The binder, a nanobody, covers a patch near the N-terminus of a YbaK/prolyl-tRNA synthetase associated region from Actinomycetes. The patch runs from a loop across one face of a helix, then through a second loop into a β-strand.

Target sequence: MSVSEVPRLAAEDAAARGLAIEFVAREGSGPPVDGRVGGVRVAKTVVVQRGEEFVFVITDLAARFSWPKLRAVLGVNRVSLPTADEVLAATGYERGSISPIGAHTPWPVVLDAGLRGERIAVGSGSHGWAIVVEADALAKAYGATIADVVPD

Starting nanobody: EVQLLESGGGLVQPGGSLRLSCAASGRTESVRIMGWFRQAPGKGREFVATITWVLGLTYYGDSVKGRFTISRDNSKNTAYLQMNSLRAEDTAVYYCAAADYVLVGPLDEDRVHYWGQGTQVTVSS

Structure prediction before any mutation:
Amino acid sequence: MSVSEVPRLAAEDAAARGLAIEFVAREGSGPPVDGRVGGVRVAKTVVVQRGEEFVFVITDLAARFSWPKLRAVLGVNRVSLPTADEVLAATGYERGSISPIGAHTPWPVVLDAGLRGERIAVGSGSHGWAIVVEADALAKAYGATIADVVPD
Amino acid sequence: EVQLLESGGGLVQPGGSLRLSCAASGRTESVRIMGWFRQAPGKGREFVATITWVLGLTYYGDSVKGRFTISRDNSKNTAYLQMNSLRAEDTAVYYCAAADYVLVGPLDEDRVHYWGQGTQVTVSS
């Protein structure tokens, strides 16, 4: 696989939505040394499941999300973590490369309020690439719910 | 180590058309995106258009959308700007720009890695 090629699905989805993004090459598959890629903060995307629906939850890399806050935001009593195979089937993306950008299905997006106003690095669908994007622009492009979903 | 050479500028009447070319030479494997800026007298440089080199995804500034078309020919390392329905306010020096990273969206002037020397476009009745 050539790491010199940017992920087509992510590039095409962003273009279709009018979402400005930049691709940044990654040199390894491990976590960023100082929590940054391309000079910006890294956000992580966790896929959760409410019934048969999947949801992208985006938080700062260092944060854990709060299950009670997430259930309240999603309006449900139960939220679960799908298996790696279920995530791959639902999104087309492997763990470590997940984001809503270019995913198979436009599942709902929750963006942690702590990312508002930030430039962040997110997954691209390829382990060789990260995407730098304005968090507010990503939220607008995907109709994200912006809410506080991290512990106090 | 990448040189960009514009051509195709000139004098044209309002409503007319011109096609600009920008040929890249040198270490062209470094070029991942190409685009155009323009600078009217007494103004700063204005973003016009970009094209991603491999995928051909395009993005246009609001003032030219619908009238200008950017394209590229990978085999000739050349980008083109087809300018239709030209107006007096399109009068400017047009600069080819290139960068060694990939973006979808407007290219920031401060992050351009390679500039051409510019070609004059004058729209005058």

Residues are numbered sequentially along each chain, not by an antibody scheme. At the start, the binder's CDR2 rests on the target's E5 and the helix from R8 to A15, while CDR3 mainly follows the target's I21, E22 and F23. Every structure here is computed rather than measured, as is every gain, loss or lack of change. Each trial is made on the best design so far, called the baseline, and compared with it.

## Trial 1: V102L

V102L lengthens a CDR3 side chain that sits against the target's V6 and F23, at a position whose backbone hydrogen-bonds to that of F23. The substitution is predicted to be deleterious, and the baseline stays.

Leucine keeps these contacts and also reaches the target's W129, while the binder's Y101 loses touch with the target's E22. The extra bulk may shift the loop slightly, or valine may better suit an extended backbone.

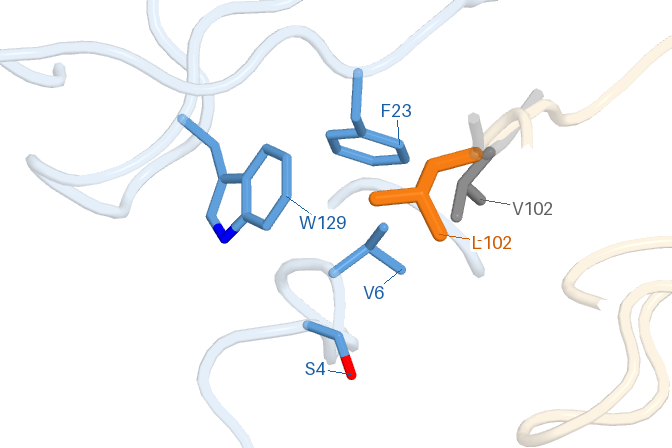
V102L with the target's S4, V6, F23 and W129; in the close-ups, the old side chain is gray, the new one orange and target residues blue. Throughout, dashed lines are the polar contacts of just the one model drawn; the discussion ignores those that don't recur across predictions.

## Trial 2: L57V

In CDR2, L57V shortens a residue lying on the target helix at A11, E12 and A15. The variant is a better predicted binder and becomes the baseline.

Valine touches only A11, but the binder's L55 now meets the target's V6, and its Y59 meets the target's G18. The contact between Y101 and E22 drops away. A compact side chain probably lets CDR2 as a whole settle closer to the helix.

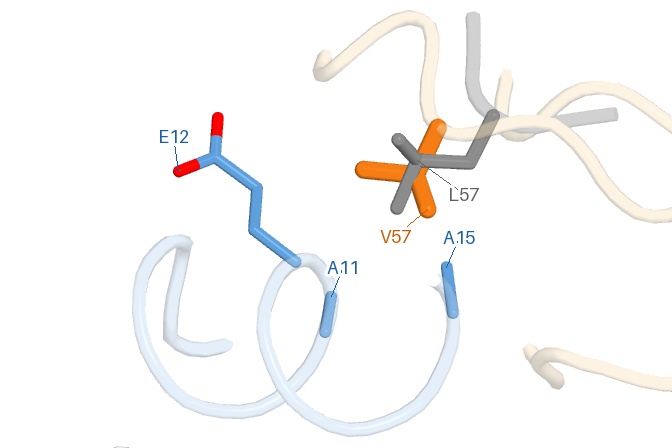
L57V beside the target's A11, E12 and A15.

## Trial 3: R111G

R111G removes a CDR3 side chain that forms a salt bridge with the target's E22. This is expected to hurt binding badly, so arginine stays.

The variant cannot be placed on the target with confidence. Losing the charge pair is one likely cost, but glycine also makes a backbone more flexible, and the two effects cannot be separated here.

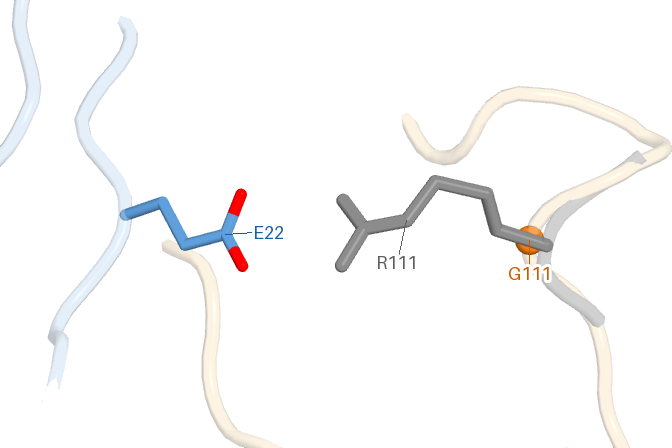
R111G overlaid on the earlier design's pose, with the target's E22.

## Trial 4: V57M

V57M puts a long, flexible side chain in place of the binder's valine, which touches the target's A11. It is predicted to impair binding severely, and valine is retained.

Methionine spans A11, E12 and A15, as leucine did, and the binder's L55 no longer reaches the target's V6. Both longer residues touch more of the helix yet fare worse than valine, which suggests that they prop CDR2 away from the surface.

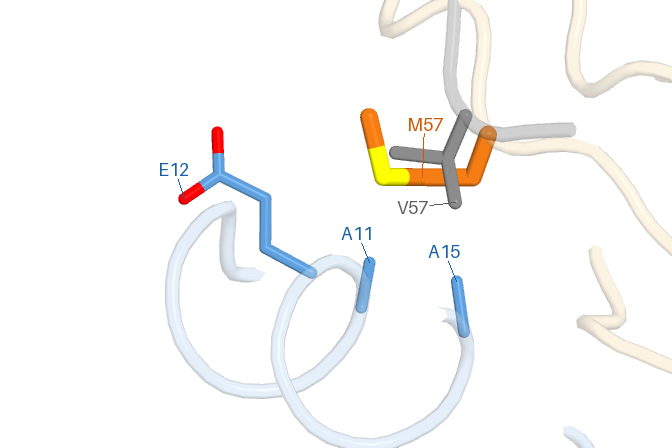
V57M next to the target's A11, E12 and A15.

## Trial 5: V104L

The binder's V104, in CDR3, nestles among the target's A11, A14, A15 and I21 and shares a backbone hydrogen bond with I21. V104L adds one carbon to it. The result is a much poorer predicted binder, and the baseline is unchanged.

The nanobody is modelled in a different pose, with leucine against the target's V24, V37, V40 and V132 and its backbone bonded to S29 and G30. The original hollow between helix and loop is probably too tight for leucine, so these new contacts are best read as a sign of displacement.

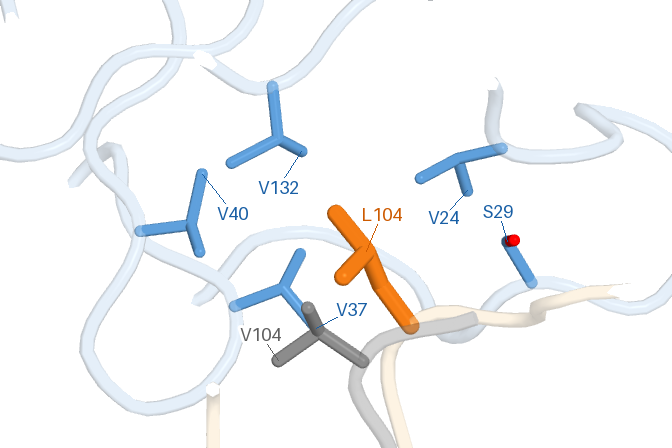
V104L with the old binder overlaid on the new pose, showing the target's V24, S29, V37, V40 and V132.

## Trial 6: L103Q

L103Q swaps a nonpolar CDR3 residue, resting against the target's E22, for a polar one. The swap is expected to hurt and is not carried forward.

Glutamine still lies on E22, and the binder's Y59 gains a hydrogen bond to the backbone of the target's G18. These contacts do not explain the loss. Leucine may simply be the better cover for the nonpolar stem of the glutamate.

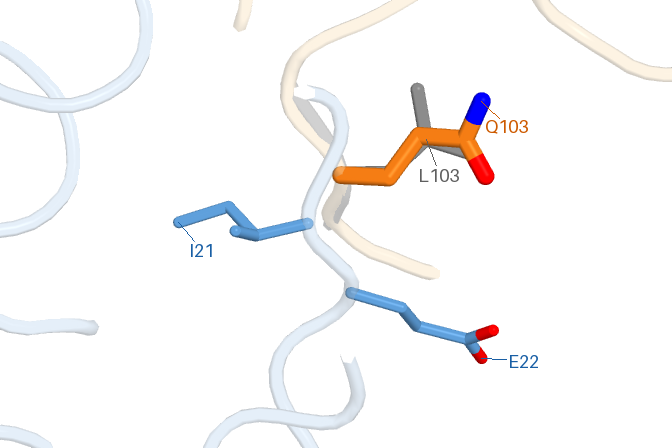
L103Q alongside the target's I21 and E22.

## Trial 7: V104M

V104M offers an unbranched side chain in place of the CDR3 valine seated among the target's A11, A14, A15 and I21. The substitution is predicted to be strongly deleterious, so valine remains.

No reliable pose emerges. Taken with the leucine result, this points to a limit on size that even methionine's flexibility cannot get around.

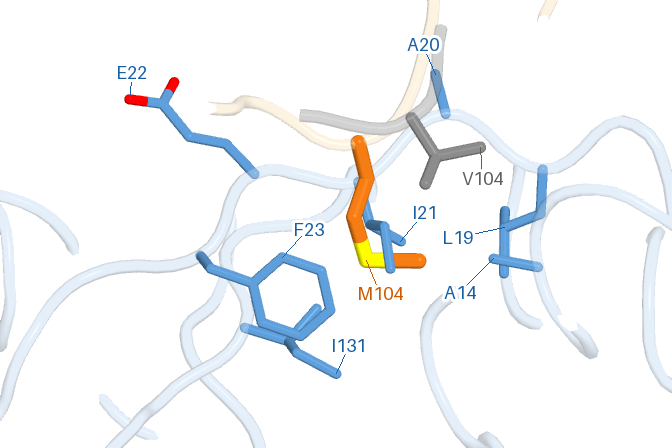
V104M overlaid on the earlier design's pose, with the target's A14, L19, A20, I21, E22, F23 and I131.

## Trial 8: L55I

L55I changes the shape, but not the size, of a CDR2 residue in contact with the target's E5, V6 and R8. It is predicted to improve binding and joins the baseline.

Isoleucine stays on V6 and R8, gives up E5 in this model, and gains a hydrogen bond from its backbone to R8. Branching next to the backbone restricts local conformation, which may hold the loop in position for that bond.

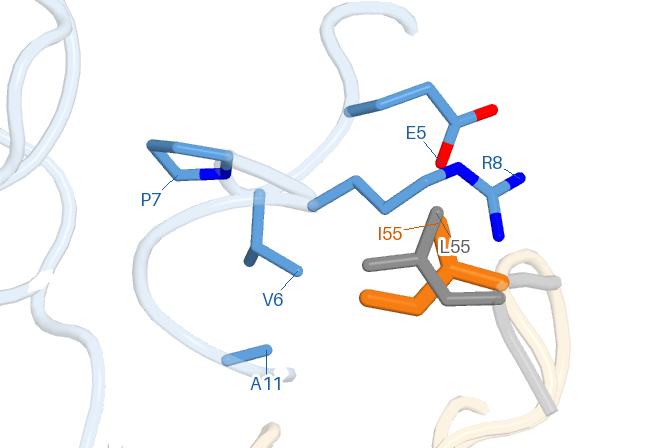
L55I with the target's E5, V6, P7, R8 and A11.

## Trial 9: V102Y

V102Y brings an aromatic ring to the CDR3 position where valine meets the target's V6 and F23. The variant is a poorer predicted binder than the baseline and is set aside.

Tyrosine preserves both contacts and the backbone bond to F23 and extends to the target's W129, and the binder's Y101 regains E22. No lost contact accounts for the outcome. As with leucine, reaching W129 does not seem to make up for replacing valine.

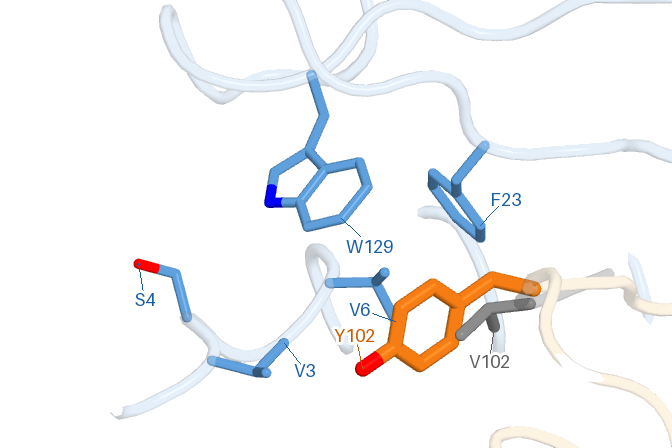
V102Y among the target's V3, S4, V6, F23 and W129.

## Trial 10: G105S

G105S adds a small side chain to a CDR3 glycine that only grazes the target's A20. A large impairment of binding is predicted, and glycine is kept.

The model gives no trustworthy placement for this variant. Glycine may allow a backbone turn that serine disfavors, or there may be no room beside A20. A residue with very little contact can still be hard to replace.

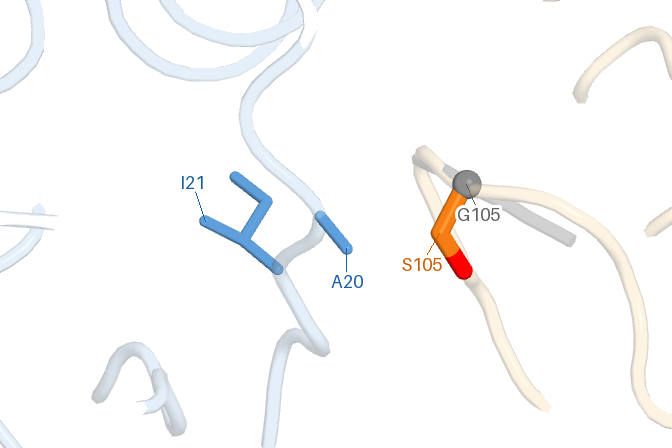
G105S near the target's A20 and I21.

## Trial 11: Y101R

The binder's Y101, in CDR3, makes only glancing contact with the target's E22, and Y101R gives this position a positive charge. The substitution is predicted to be beneficial and enters the baseline.

Arginine lies along E22 and forms a salt bridge with it, which probably outweighs the nearby like charge of the target's R119. Elsewhere, the binder's Y59 gains the target's A15, P106 gains G18, and V104 trades A14 for F23.

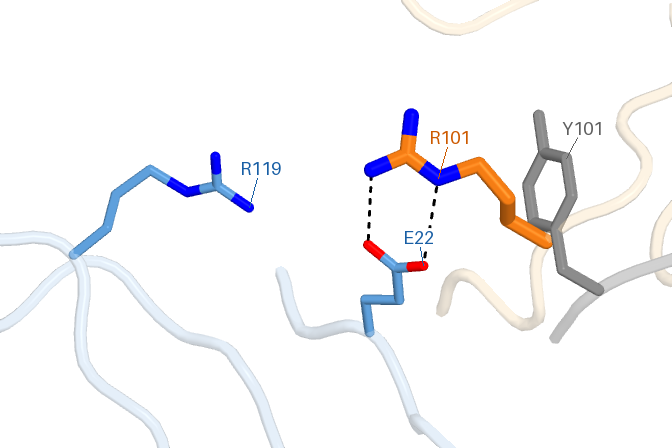
Y101R with the target's E22 and R119.

## Trial 12: V102K

V102K places a long, charged side chain where the binder's valine contacts the target's V6 and F23. Lysine is expected to hurt, leaving the baseline as it is.

It keeps the backbone bond and V6 and reaches the target's W129, but no longer packs against F23. The binder's I55 also loses V6. This nonpolar patch likely suits a short, branched hydrocarbon better than a flexible chain with a charged tip.

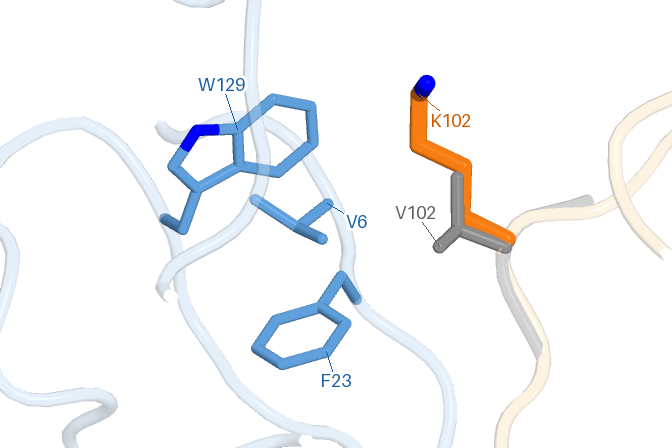
V102K beside the target's V6, F23 and W129.

## Trial 13: V102Y and H113N

V102Y again replaces the valine on the target's V6 and F23, now together with H113N, at a CDR3 position with no stable target contact. The pair is predicted to be neutral and is not adopted.

Tyrosine touches the target's V3, V6, F23 and W129 and keeps the backbone bond, while asparagine makes no lasting contact. The binder's R111 loses its salt bridge to E22, perhaps tolerable with R101 nearby. V102Y alone was unfavorable, but on a baseline without R101, so the difference cannot be credited to H113N.

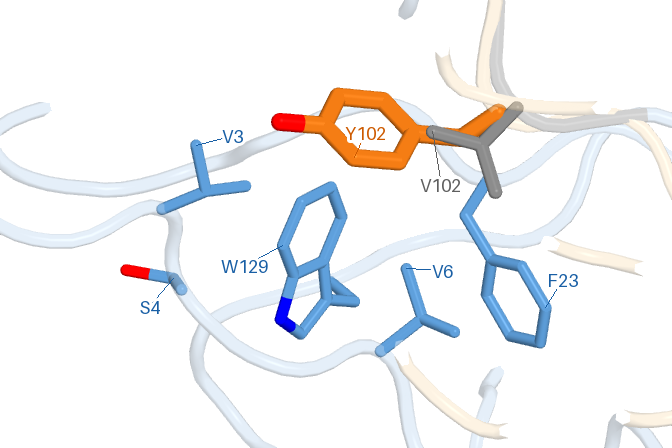
V102Y with the target's V3, S4, V6, F23 and W129.

## Trial 14: I55V

I55V trims one carbon from the CDR2 isoleucine, which in the current baseline touches the target's E5, V6 and R8. The smaller residue is predicted to impair binding, so isoleucine stays.

Valine retains V6 and the backbone bond to R8 but no longer packs against E5 or R8. Isoleucine appears to combine the branching that leucine lacks with the reach that valine lacks.

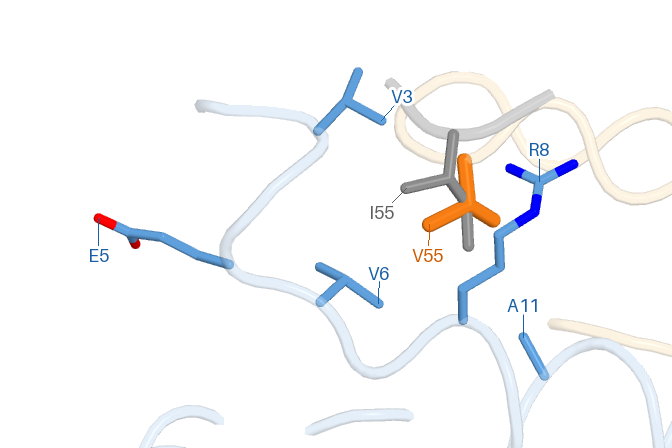
I55V with the target's V3, E5, V6, R8 and A11.

## Trial 15: I33T and V54S

I33T in CDR1 and V54S in CDR2 make two nonpolar residues polar, and neither residue has a persistent target contact in the baseline. Together they are expected to help, and both are carried forward.

Threonine makes no steady contact, serine just brushes the target's V6, and the binder's R101 is no longer close to the target's R119. The contacts offer little explanation beyond a possible easing of repulsion, and neither substitution can be credited alone.

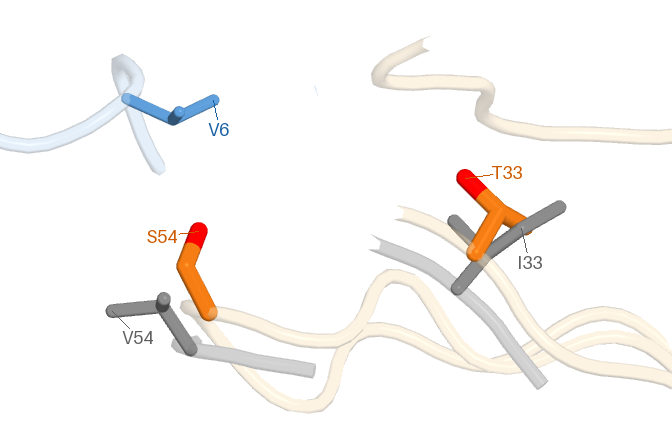
V54S and I33T, with the target's V6.

## The resulting design

The best design overall carries I33T, V54S, L55I, L57V and Y101R. It is a far better predicted binder than the starting nanobody, and its interface is modelled with confidence.

Final sequence: EVQLLESGGGLVQPGGSLRLSCAASGRTESVRTMGWFRQAPGKGREFVATITWSIGVTYYGDSVKGRFTISRDNSKNTAYLQMNSLRAEDTAVYYCAAADRVLVGPLDEDRVHYWGQGTQVTVSS

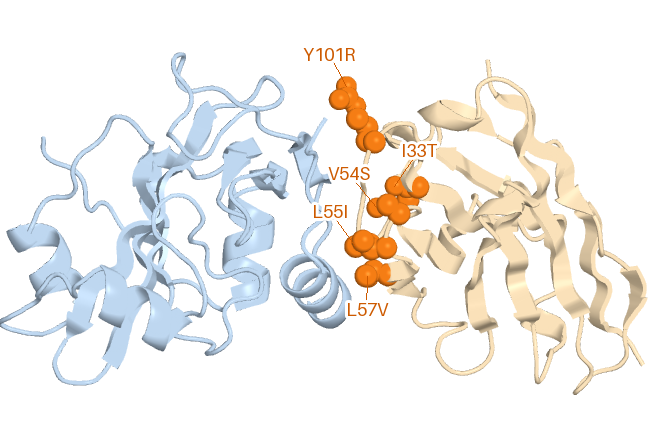
The whole final complex, with the target in pale blue, the binder in pale orange and the side chains that differ from the start as orange spheres.

## What the target wants

The predictions favor a CDR3 that pairs backbone to backbone with the target's I21 and F23 through compact, branched, nonpolar residues. The binder's V104 fits against the target's A11, A15, I21 and F23, and V102 covers V6 and F23. The target's E22 is best met by leucine at binder position 103 and arginines at 101 and 111, although R111 sits close to the target's R119. Glycine is preferred at 105, next to P106, which rests on the target's G18 and A20.

In CDR2, the predictions favor isoleucine at 55, against the target's E5, V6 and R8, and a short valine at 57, against A11 and E12, with Y59 lying on A15 and G18. Polar residues at 33 and 54 are favored as a pair.

They disfavor longer side chains at binder positions 57, 102 and 104, trimming 55 to valine, glutamine at 103, serine at 105 and glycine at 111. On this surface, a close fit appears to count for more than touching additional target residues.